Interviewer: The target is a DUF2007 domain-containing protein from Mangrovimonas, possibly just one domain of it.

Target sequence: MKQVTVYSAKSDVKAMAIKNLLADNDISFTEIDKRDTSYANLFGNIEISVDETDAEKAQSLIEELQFEE

Starting nanobody, numbered sequentially: QVQLQESGGGLVQTGGSLRLSCKASGRDFSLLRFAWSRQAPGKQREFVASISPSGRRTYYSGSVKGRFTVSRDNAKETVYLQMNDLKPEDSAVYYCAATTTYSDDPTDLNYDYWGRGTQVTVSS

A model of the two together, with the target as the first chain:
């Protein structure tokens, strides 16, 4: 099953908002927190990925949210 | 996997115009957010413009706002940068970049795919 990363942020708060948005729209997601391990990952982001078949819908939802902030 | 190929660079006089093109292949174009960046010799790469996957949202650096326009044509799988009123300080290698990933800073350059660049030289 192919995954598409649709959101990347440094902030737990913003990542939570995206996860809630996706869940509210019945879109399953995987979260990978690349900030929490070695020194090489100290500058990493929280990444949120969805199934390829959900990617367009997820991106449309995220686009509307980010532009209204 | 996405491949990006820039074209349209060249030599132009101050006050002139150029249109850059970025042809994308290898992934569904409609899922990609695009940016243009540029890098002059001895300088850091800087953000120029970006366009959302829908094409509805565009952002510009202050140095180019009002002079440059980013657009996209989904049927041709191509992104454009129309550059008007060019100045010598606009001389740089211009790079196209693409990603499926949204970021909370629309001007950052954390993109997954990059082209090889096209040279723009503006003479006085």
């Amino acid at each position: 099953m192919k995954q598409v990363t649709v959101y990347s942020a440094k902030s737990d708060v913003k990542a939570m908002a995206i996860k809630n948005l996706l869940a509210d729209n019945d879109i399953s997601f995987t979260e990978i927190d690349k900030r929490d391990t070695s020194y090489a990952n100290l500058f990493g982001n929280i990444e949120i990925s969805v199934d390829e078949t959900d990617a367009e819908k997820a991106q449309s939802l995220i686009e509307e949210l980010q532009f209204e902030e | 996997q996405v491949q990006l190929q820039e074209s349209g660079g060249g030599l132009v006089q101050t006050g002139g115009s150029l249109r850059l093109s970025c042809k994308a292949s290898g992934r569904d174009f409609s899922l990609l957010r695009f940016a243009w960046s540029r890098q002059a010799p001895g300088k850091q790469r800087e953000f120029v413009a970006s366009i959302s996957p829908s094409g509805r949202r565009t952002y510009y650096s202050g140095s180019v706002k009002g002079r440059f326009t980013v657009s996209r044509d989904n049927a041709k799988e191509t992104v454009y940068l129309q550059m008007n009123d060019l100045k010598p300080e606009d001389s740089a290698v211009y790079y196209c970049a693409a990603t499926t990933t949204y970021s909370d800073d629309p001007t950052d350059l954390n993109y997954d795919y990059w082209g090889r660049g096209t040279q723009v030289t503006v003479s006085s």

Designer: The structures are models, so every effect on binding is a prediction rather than a measurement.

Interviewer: What happens with Leu31Thr, in the nanobody's CDR1?

Designer: Leu31 rests against Ala55, Glu56 and Gln59 on a target helix, and its backbone hydrogen-bonds to Gln59. Predicted binding is reduced. The mutant has no reliable docked position, but threonine is shorter and more polar, so it probably covers that surface less well.

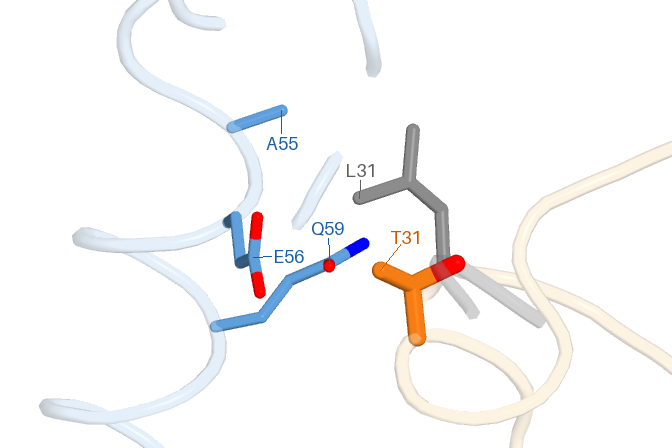
Leu31Thr beside target Ala55, Glu56 and Gln59, with the old side chain gray, the new one orange and target residues blue. Each close-up shows one of several predicted models, with close polar atoms joined by dashes; only those that persist from model to model count as bonds in the text.

Interviewer: And Tyr59Ser, in CDR2?

Designer: The nanobody's Tyr59 lies against the target's Phe67. This change is computed to be unfavorable. The model cannot place the mutant with confidence; presumably a small serine cannot replace the contact between two aromatic rings.

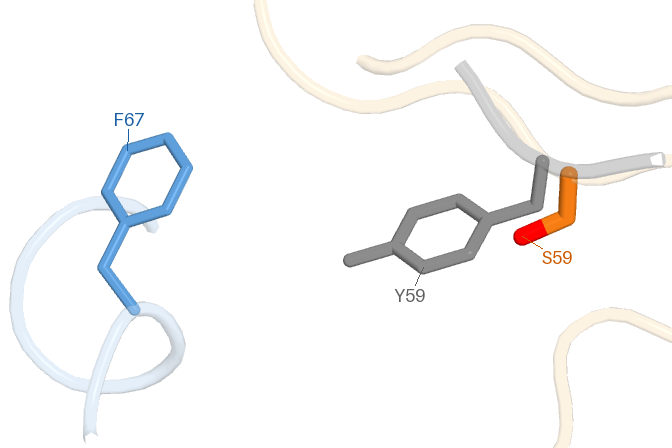
Tyr59Ser with the target's Phe67.

Interviewer: What about Leu31Tyr?

Designer: It replaces the leucine that touches target Ala55, Glu56 and Gln59. Predicted binding is reduced, and the docking is uncertain. A long, rigid ring may fit poorly against this helix. The starting design remains the running best.

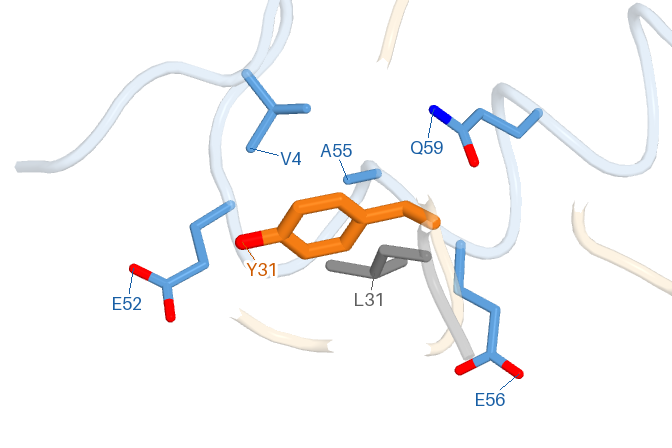
Leu31Tyr among target Val4, Glu52, Ala55, Glu56 and Gln59.

Interviewer: How does Asp28Ser in CDR1 fare together with Gly55Leu in CDR2?

Designer: Neither original residue has a consistent target contact. The pair is computed to be favorable and becomes the running best. Ser28 hydrogen-bonds to target Glu52, Leu55 finds no lasting partner, and the nanobody's Leu31 stops packing against Gln59. Trading a negative charge for a hydroxyl near a glutamate makes chemical sense, but the credit cannot be divided between the changes.

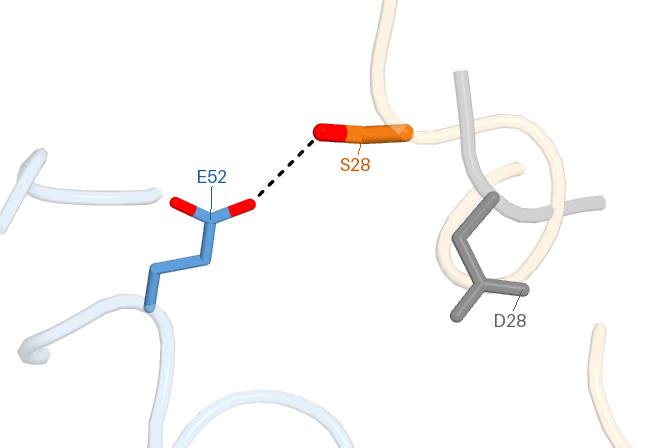
Asp28Ser with the target's Glu52.

Interviewer: On that background, what does Pro53Leu do?

Designer: Pro53, in CDR2, only grazes the target's Gln59. With leucine there, predicted binding is reduced. No dependable complex emerges, so I can only infer that the larger side chain is hard to accommodate near the helix.

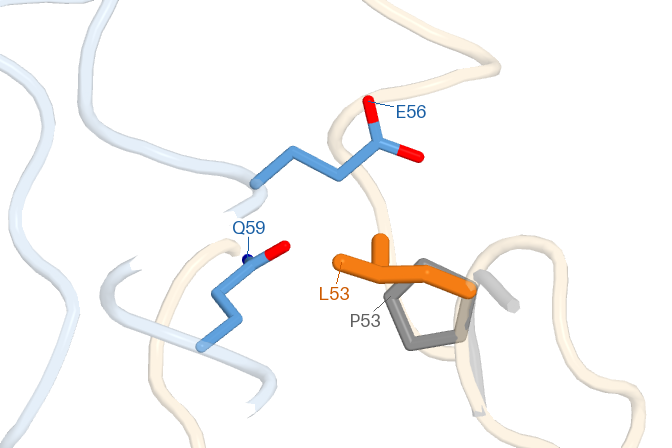
Pro53Leu, overlaid on the earlier design's pose, near target Glu56 and Gln59.

Interviewer: How does Leu31Tyr behave in this running best?

Designer: Leu31 now packs against target Ala55 and Glu56, keeping its backbone bond to Gln59. The change is computed to be strongly unfavorable. Placement is again uncertain, and the two adopted changes do not appear to make room for a ring.

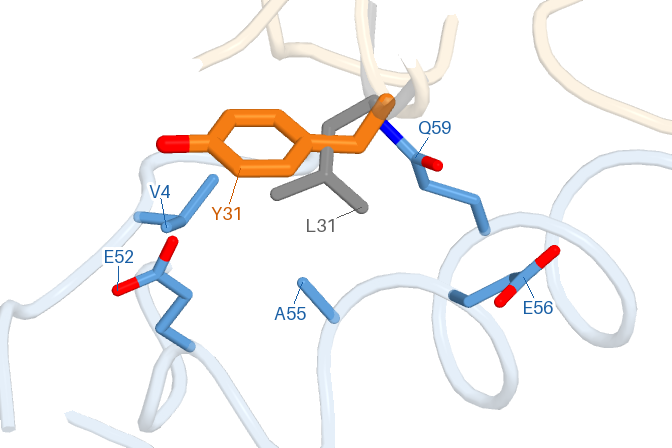
Leu31Tyr, superposed on the earlier design's pose, near target Ala55, Glu56 and Gln59.

Interviewer: Suppose Leu31Ser is combined with Asp105Thr, in CDR3.

Designer: Leu31 has those same helix contacts, while Asp105 has no regular target partner. Predicted binding is greatly reduced, with no trustworthy pose. I suspect the loss of leucine's nonpolar surface, as with threonine at 31, though Asp105Thr may contribute.

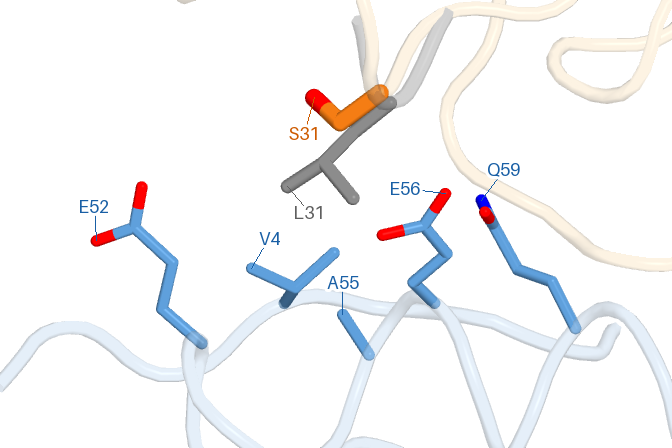
Leu31Ser, placed on the earlier design's pose, near target Ala55, Glu56 and Gln59.

Interviewer: What about Asp105Tyr alone?

Designer: It replaces that same unengaged aspartate. Predicted binding is essentially unchanged, so the running best stays. Tyrosine makes no persistent contact either, which suggests that this position contributes little to the interface.

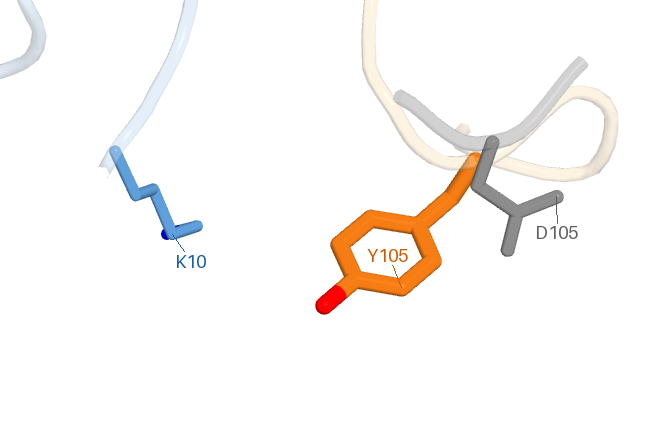
Asp105Tyr with the target's Lys10.

Interviewer: And Ser28Pro with Leu31Ile?

Designer: Ser28 hydrogen-bonds to target Glu52, and Leu31 sits on Ala55 and Glu56. The pair is computed to be about neutral and is not kept. Pro28 merely brushes Glu52. Ile31 retains the Glu56 packing and the backbone bond to Gln59, but not the Ala55 contact. The nanobody's Arg27 also stops sitting near the like-charged target Lys2. Losses and gains may cancel, or the serine's bond may matter little.

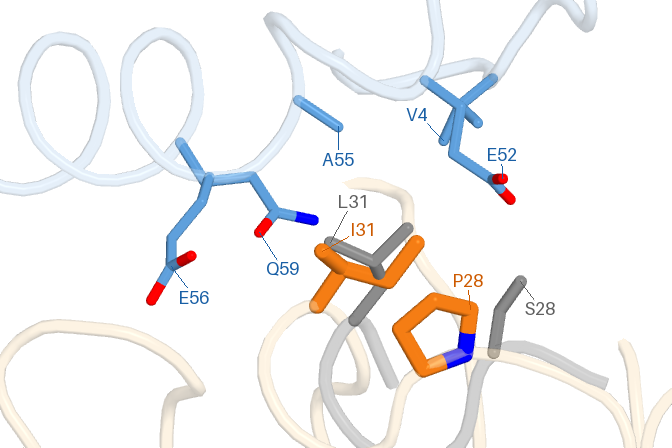
Leu31Ile and Ser28Pro near target Glu52, Ala55, Glu56 and Gln59.

Interviewer: In CDR3, what comes of Asp104Glu plus Pro106Tyr?

Designer: Asp104 hydrogen-bonds to target Tyr7 and packs against Lys14, forming a salt bridge with it. Pro106 has no stable contact. Predicted binding stays about level, and neither change is adopted. Glu104 loses the Tyr7 bond but keeps both interactions with Lys14, while Tyr106 remains unengaged. Preserving the negative charge may be what counts.

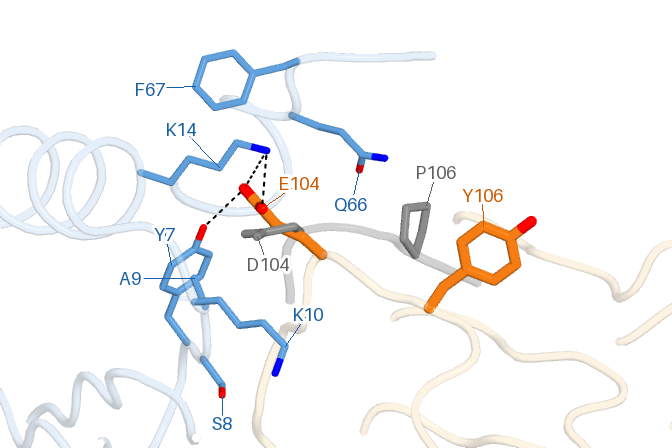
Asp104Glu and Pro106Tyr with nearby target residues, including Tyr7, Lys10 and Lys14.

Interviewer: What if Leu31Trp comes with Ser54Arg, in CDR2?

Designer: Leu31 contacts target Ala55, Glu56 and Gln59, whereas Ser54 hardly reaches Glu63. The combination is computed to be unfavorable. Arg54 does pack on Ser60 and gains a salt bridge and a backbone bond to Glu63. The nanobody's Ser52 and Pro53 also meet Glu63, and Asp104 pairs its backbone with that of target Ser8.

But Trp31 keeps only Glu56. In CDR3, Thr100 loses its hold on target Val4 and Thr5, and Thr101 its packing on Ser8. The bulky ring may shift the nanobody at a cost the new contacts cannot repay, although either change could be responsible.

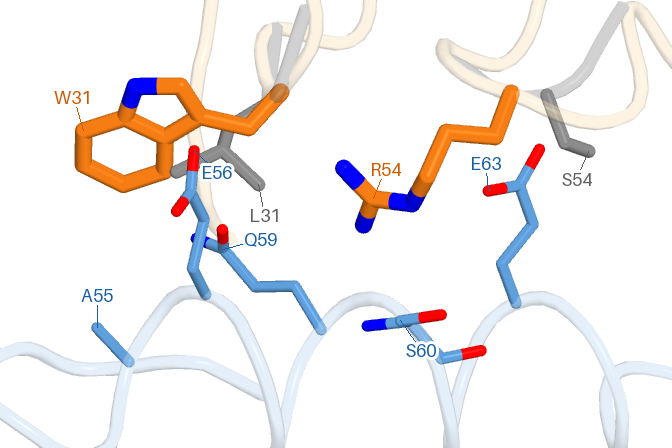
Leu31Trp and Ser54Arg, with the old binder laid onto the new pose, near target Ala55, Glu56, Gln59, Ser60 and Glu63.

Interviewer: What about Ser28Gly and Leu55Gly together?

Designer: Ser28 has its bond to target Glu52, and Leu55 still lacks a steady partner. Predicted binding is reduced, and the model settles on no clear arrangement. Glycines could loosen both loops. Since Pro28 is tolerated alongside Ile31, the lost hydrogen bond alone is an unconvincing explanation.

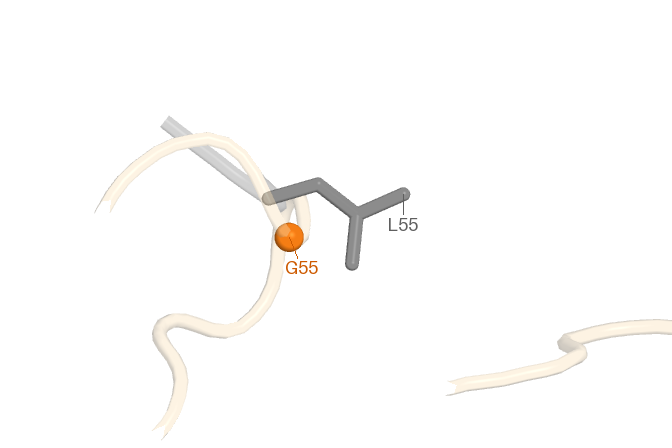
Leu55Gly, overlaid on the earlier design's pose, with no target residue close enough to be drawn.

Interviewer: And Leu31Trp by itself?

Designer: Here only the leucine on target Ala55 and Glu56, with its backbone bond to Gln59, is replaced. The change is computed to be highly unfavorable, with no convincing pose. Tryptophan thus needs no second change to lower predicted binding, probably because it is too large for the site.

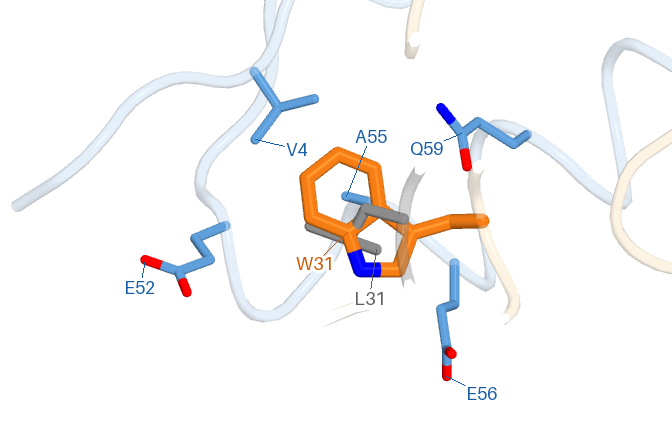
Leu31Trp among target Val4, Glu52, Ala55, Glu56 and Gln59.

Interviewer: How does Ser103Thr turn out, in CDR3?

Designer: Ser103 hydrogen-bonds through its backbone to target Gln66. Predicted binding is improved, and this mutant becomes the running best. Thr103 makes the same bond, so the contacts do not explain the gain. Threonine's branched side chain might steady an extended loop conformation.

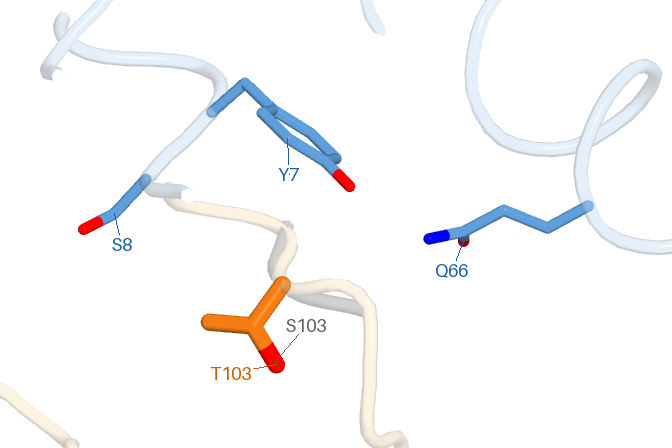
Ser103Thr near target Tyr7, Ser8 and Gln66.

Interviewer: With Thr103 in place, what does Leu31Tyr do?

Designer: Leu31 still touches target Ala55 and Glu56 and bonds to Gln59. Predicted binding is sharply reduced, and the mutant's position is unresolved. Tyrosine behaves similarly on different backgrounds, which points to a local problem of fit.

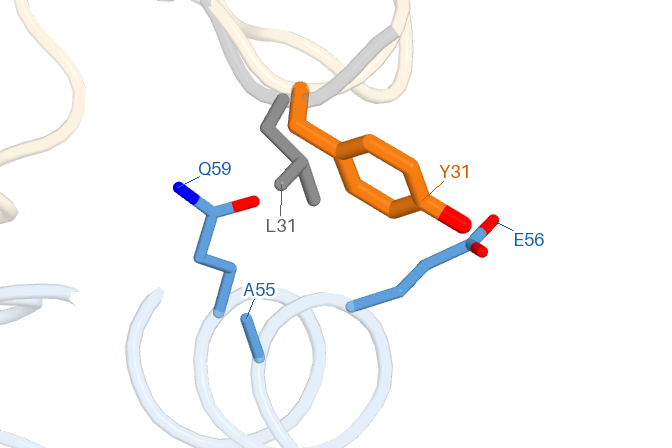
Leu31Tyr, superposed on the earlier design's pose, beside target Ala55, Glu56 and Gln59.

Interviewer: And Pro53Ala?

Designer: At this stage Pro53 makes only glancing contact with target Gln59 and Glu63. The change is computed to be favorable and joins the running best. The backbones of Ala53 and Ser54 now hydrogen-bond to Glu63, and Ser52 packs against it, while the nanobody's Arg57 loses its packing there. Asp104 gains a backbone bond to target Tyr7.

Proline has no backbone NH, so alanine probably supplies a donor for the glutamate. Leucine has that NH too, yet lowers predicted binding on an earlier background, so small size seems to matter as well.

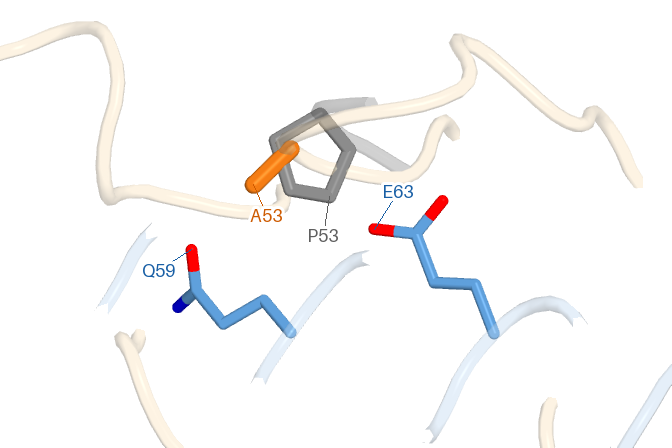
Pro53Ala beside target Gln59 and Glu63.

Interviewer: What happens with Tyr102Asn, in CDR3?

Designer: Tyr102 pairs its backbone with Val6 and Ser8 of a target strand. It also packs against Tyr7, Gln59, Ile62 and Glu63, and hydrogen-bonds to Glu63. Predicted binding is reduced. Asn102 keeps the backbone pairing and the Ile62 contact, and adds bonds to Gln59 and the Val6 backbone, but loses the other packing and the Glu63 bond. The nanobody's Ser52 stops packing on Glu63, and Asp104 swaps its backbone bond to Tyr7 for a side-chain one. The new polar contacts apparently cannot replace a ring spanning strand and helix.

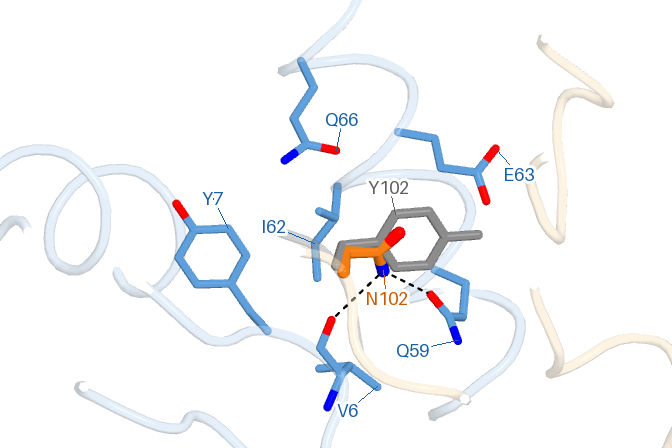
Tyr102Asn among target Val6, Tyr7, Gln59, Ile62, Glu63 and Gln66.

Interviewer: What about Thr101Glu with Tyr102Arg?

Designer: Thr101 hydrogen-bonds to the backbone of target Thr5 and lies against Thr5, Tyr7 and Ser8, next to the tyrosine that bridges strand and helix. The pair is computed to be very unfavorable, and no credible docking results. Long, charged side chains probably suit this closely packed stretch poorly, though their separate effects are unknown.

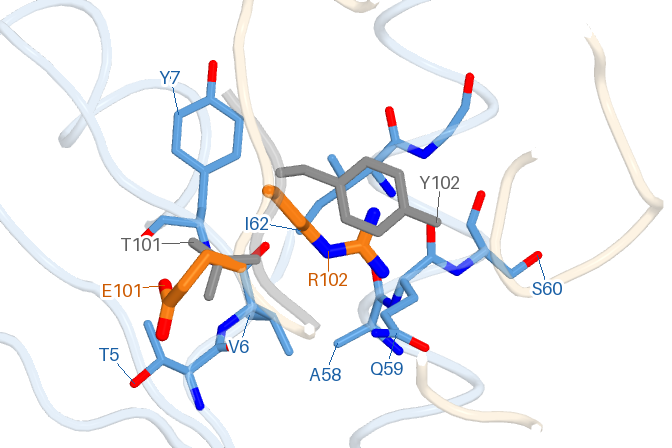
Tyr102Arg and Thr101Glu, placed on the earlier design's pose, near target residues including Thr5, Val6, Tyr7, Gln59, Ile62 and Glu63.

Interviewer: And Leu31Ile on its own?

Designer: Leu31 has its usual contacts with target Ala55, Glu56 and Gln59. Predicted binding is effectively unchanged, so leucine stays. Ile31 trades Ala55 for Val4 and keeps the Glu56 packing and the Gln59 bond, while the nanobody's Ser30 gains a hydrogen bond to Glu56. Matching leucine's size and nonpolar character seems sufficient.

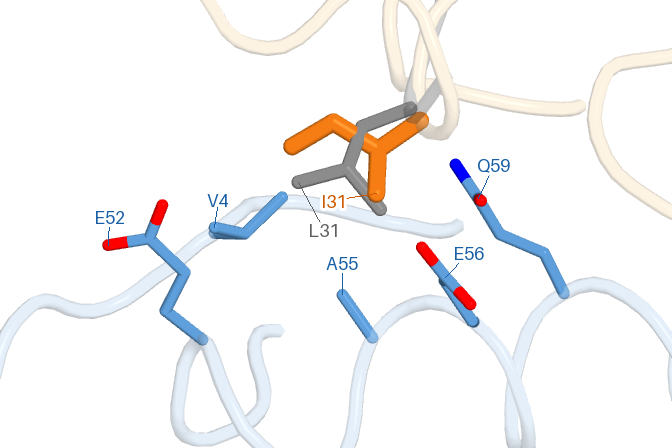
Leu31Ile among target Val4, Glu52, Ala55, Glu56 and Gln59.

Interviewer: Which design comes out best overall?

Designer: The one carrying Asp28Ser, Pro53Ala, Gly55Leu and Ser103Thr. Its predicted binding is greatly improved over the start, and its interface is modeled with confidence. In this complex Leu55 packs against target Glu63 and Glu64 and makes a backbone bond to Glu63, while Ser28's bond to Glu52 is no longer a steady feature.

Final sequence: QVQLQESGGGLVQTGGSLRLSCKASGRSFSLLRFAWSRQAPGKQREFVASISASLRRTYYSGSVKGRFTVSRDNAKETVYLQMNDLKPEDSAVYYCAATTTYTDDPTDLNYDYWGRGTQVTVSS

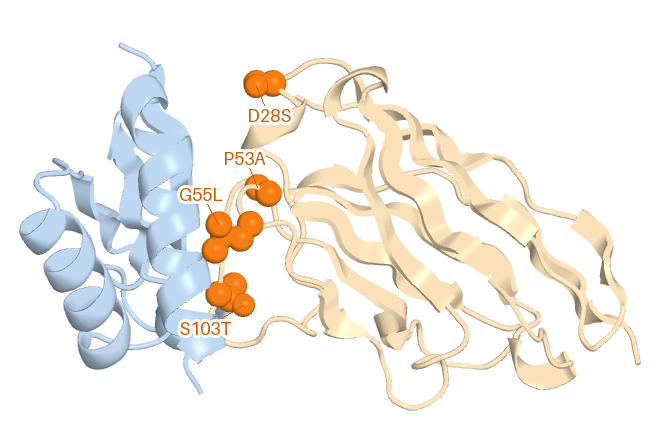
The whole final complex, with the target pale blue, the binder pale orange and side chains that differ from the start as orange spheres.

Interviewer: So what does this target want from a binder?

Designer: The predictions favor a CDR3 that runs along the target strand from Val4 to Ser8. Thr100 and Thr101 lie against that strand, and Tyr102 pairs with its backbone while reaching the helix at Gln59, Ile62 and Glu63. Threonine is preferred to serine at 103. An acidic residue at 104 meets target Lys14, and either aspartate or glutamate appears to serve. Positions 105 and 106 seem permissive.

In CDR2, they favor hydrogen-bond donors from positions 52 to 55 gathered around target Glu63, with a small residue at 53 that has a free backbone NH. Tyr59 should stay on target Phe67, which Arg57 also touches. In CDR1, position 31 suits a medium aliphatic side chain, leucine or isoleucine, against the helix around Glu56. Ser28 and Leu55 are supported as a pair.

They argue against aromatic or small polar residues at 31, leucine at 53, and glycines at both 28 and 55. They also disfavor replacing Tyr59 or Tyr102 with small polar residues, and putting charges at 101 and 102 together.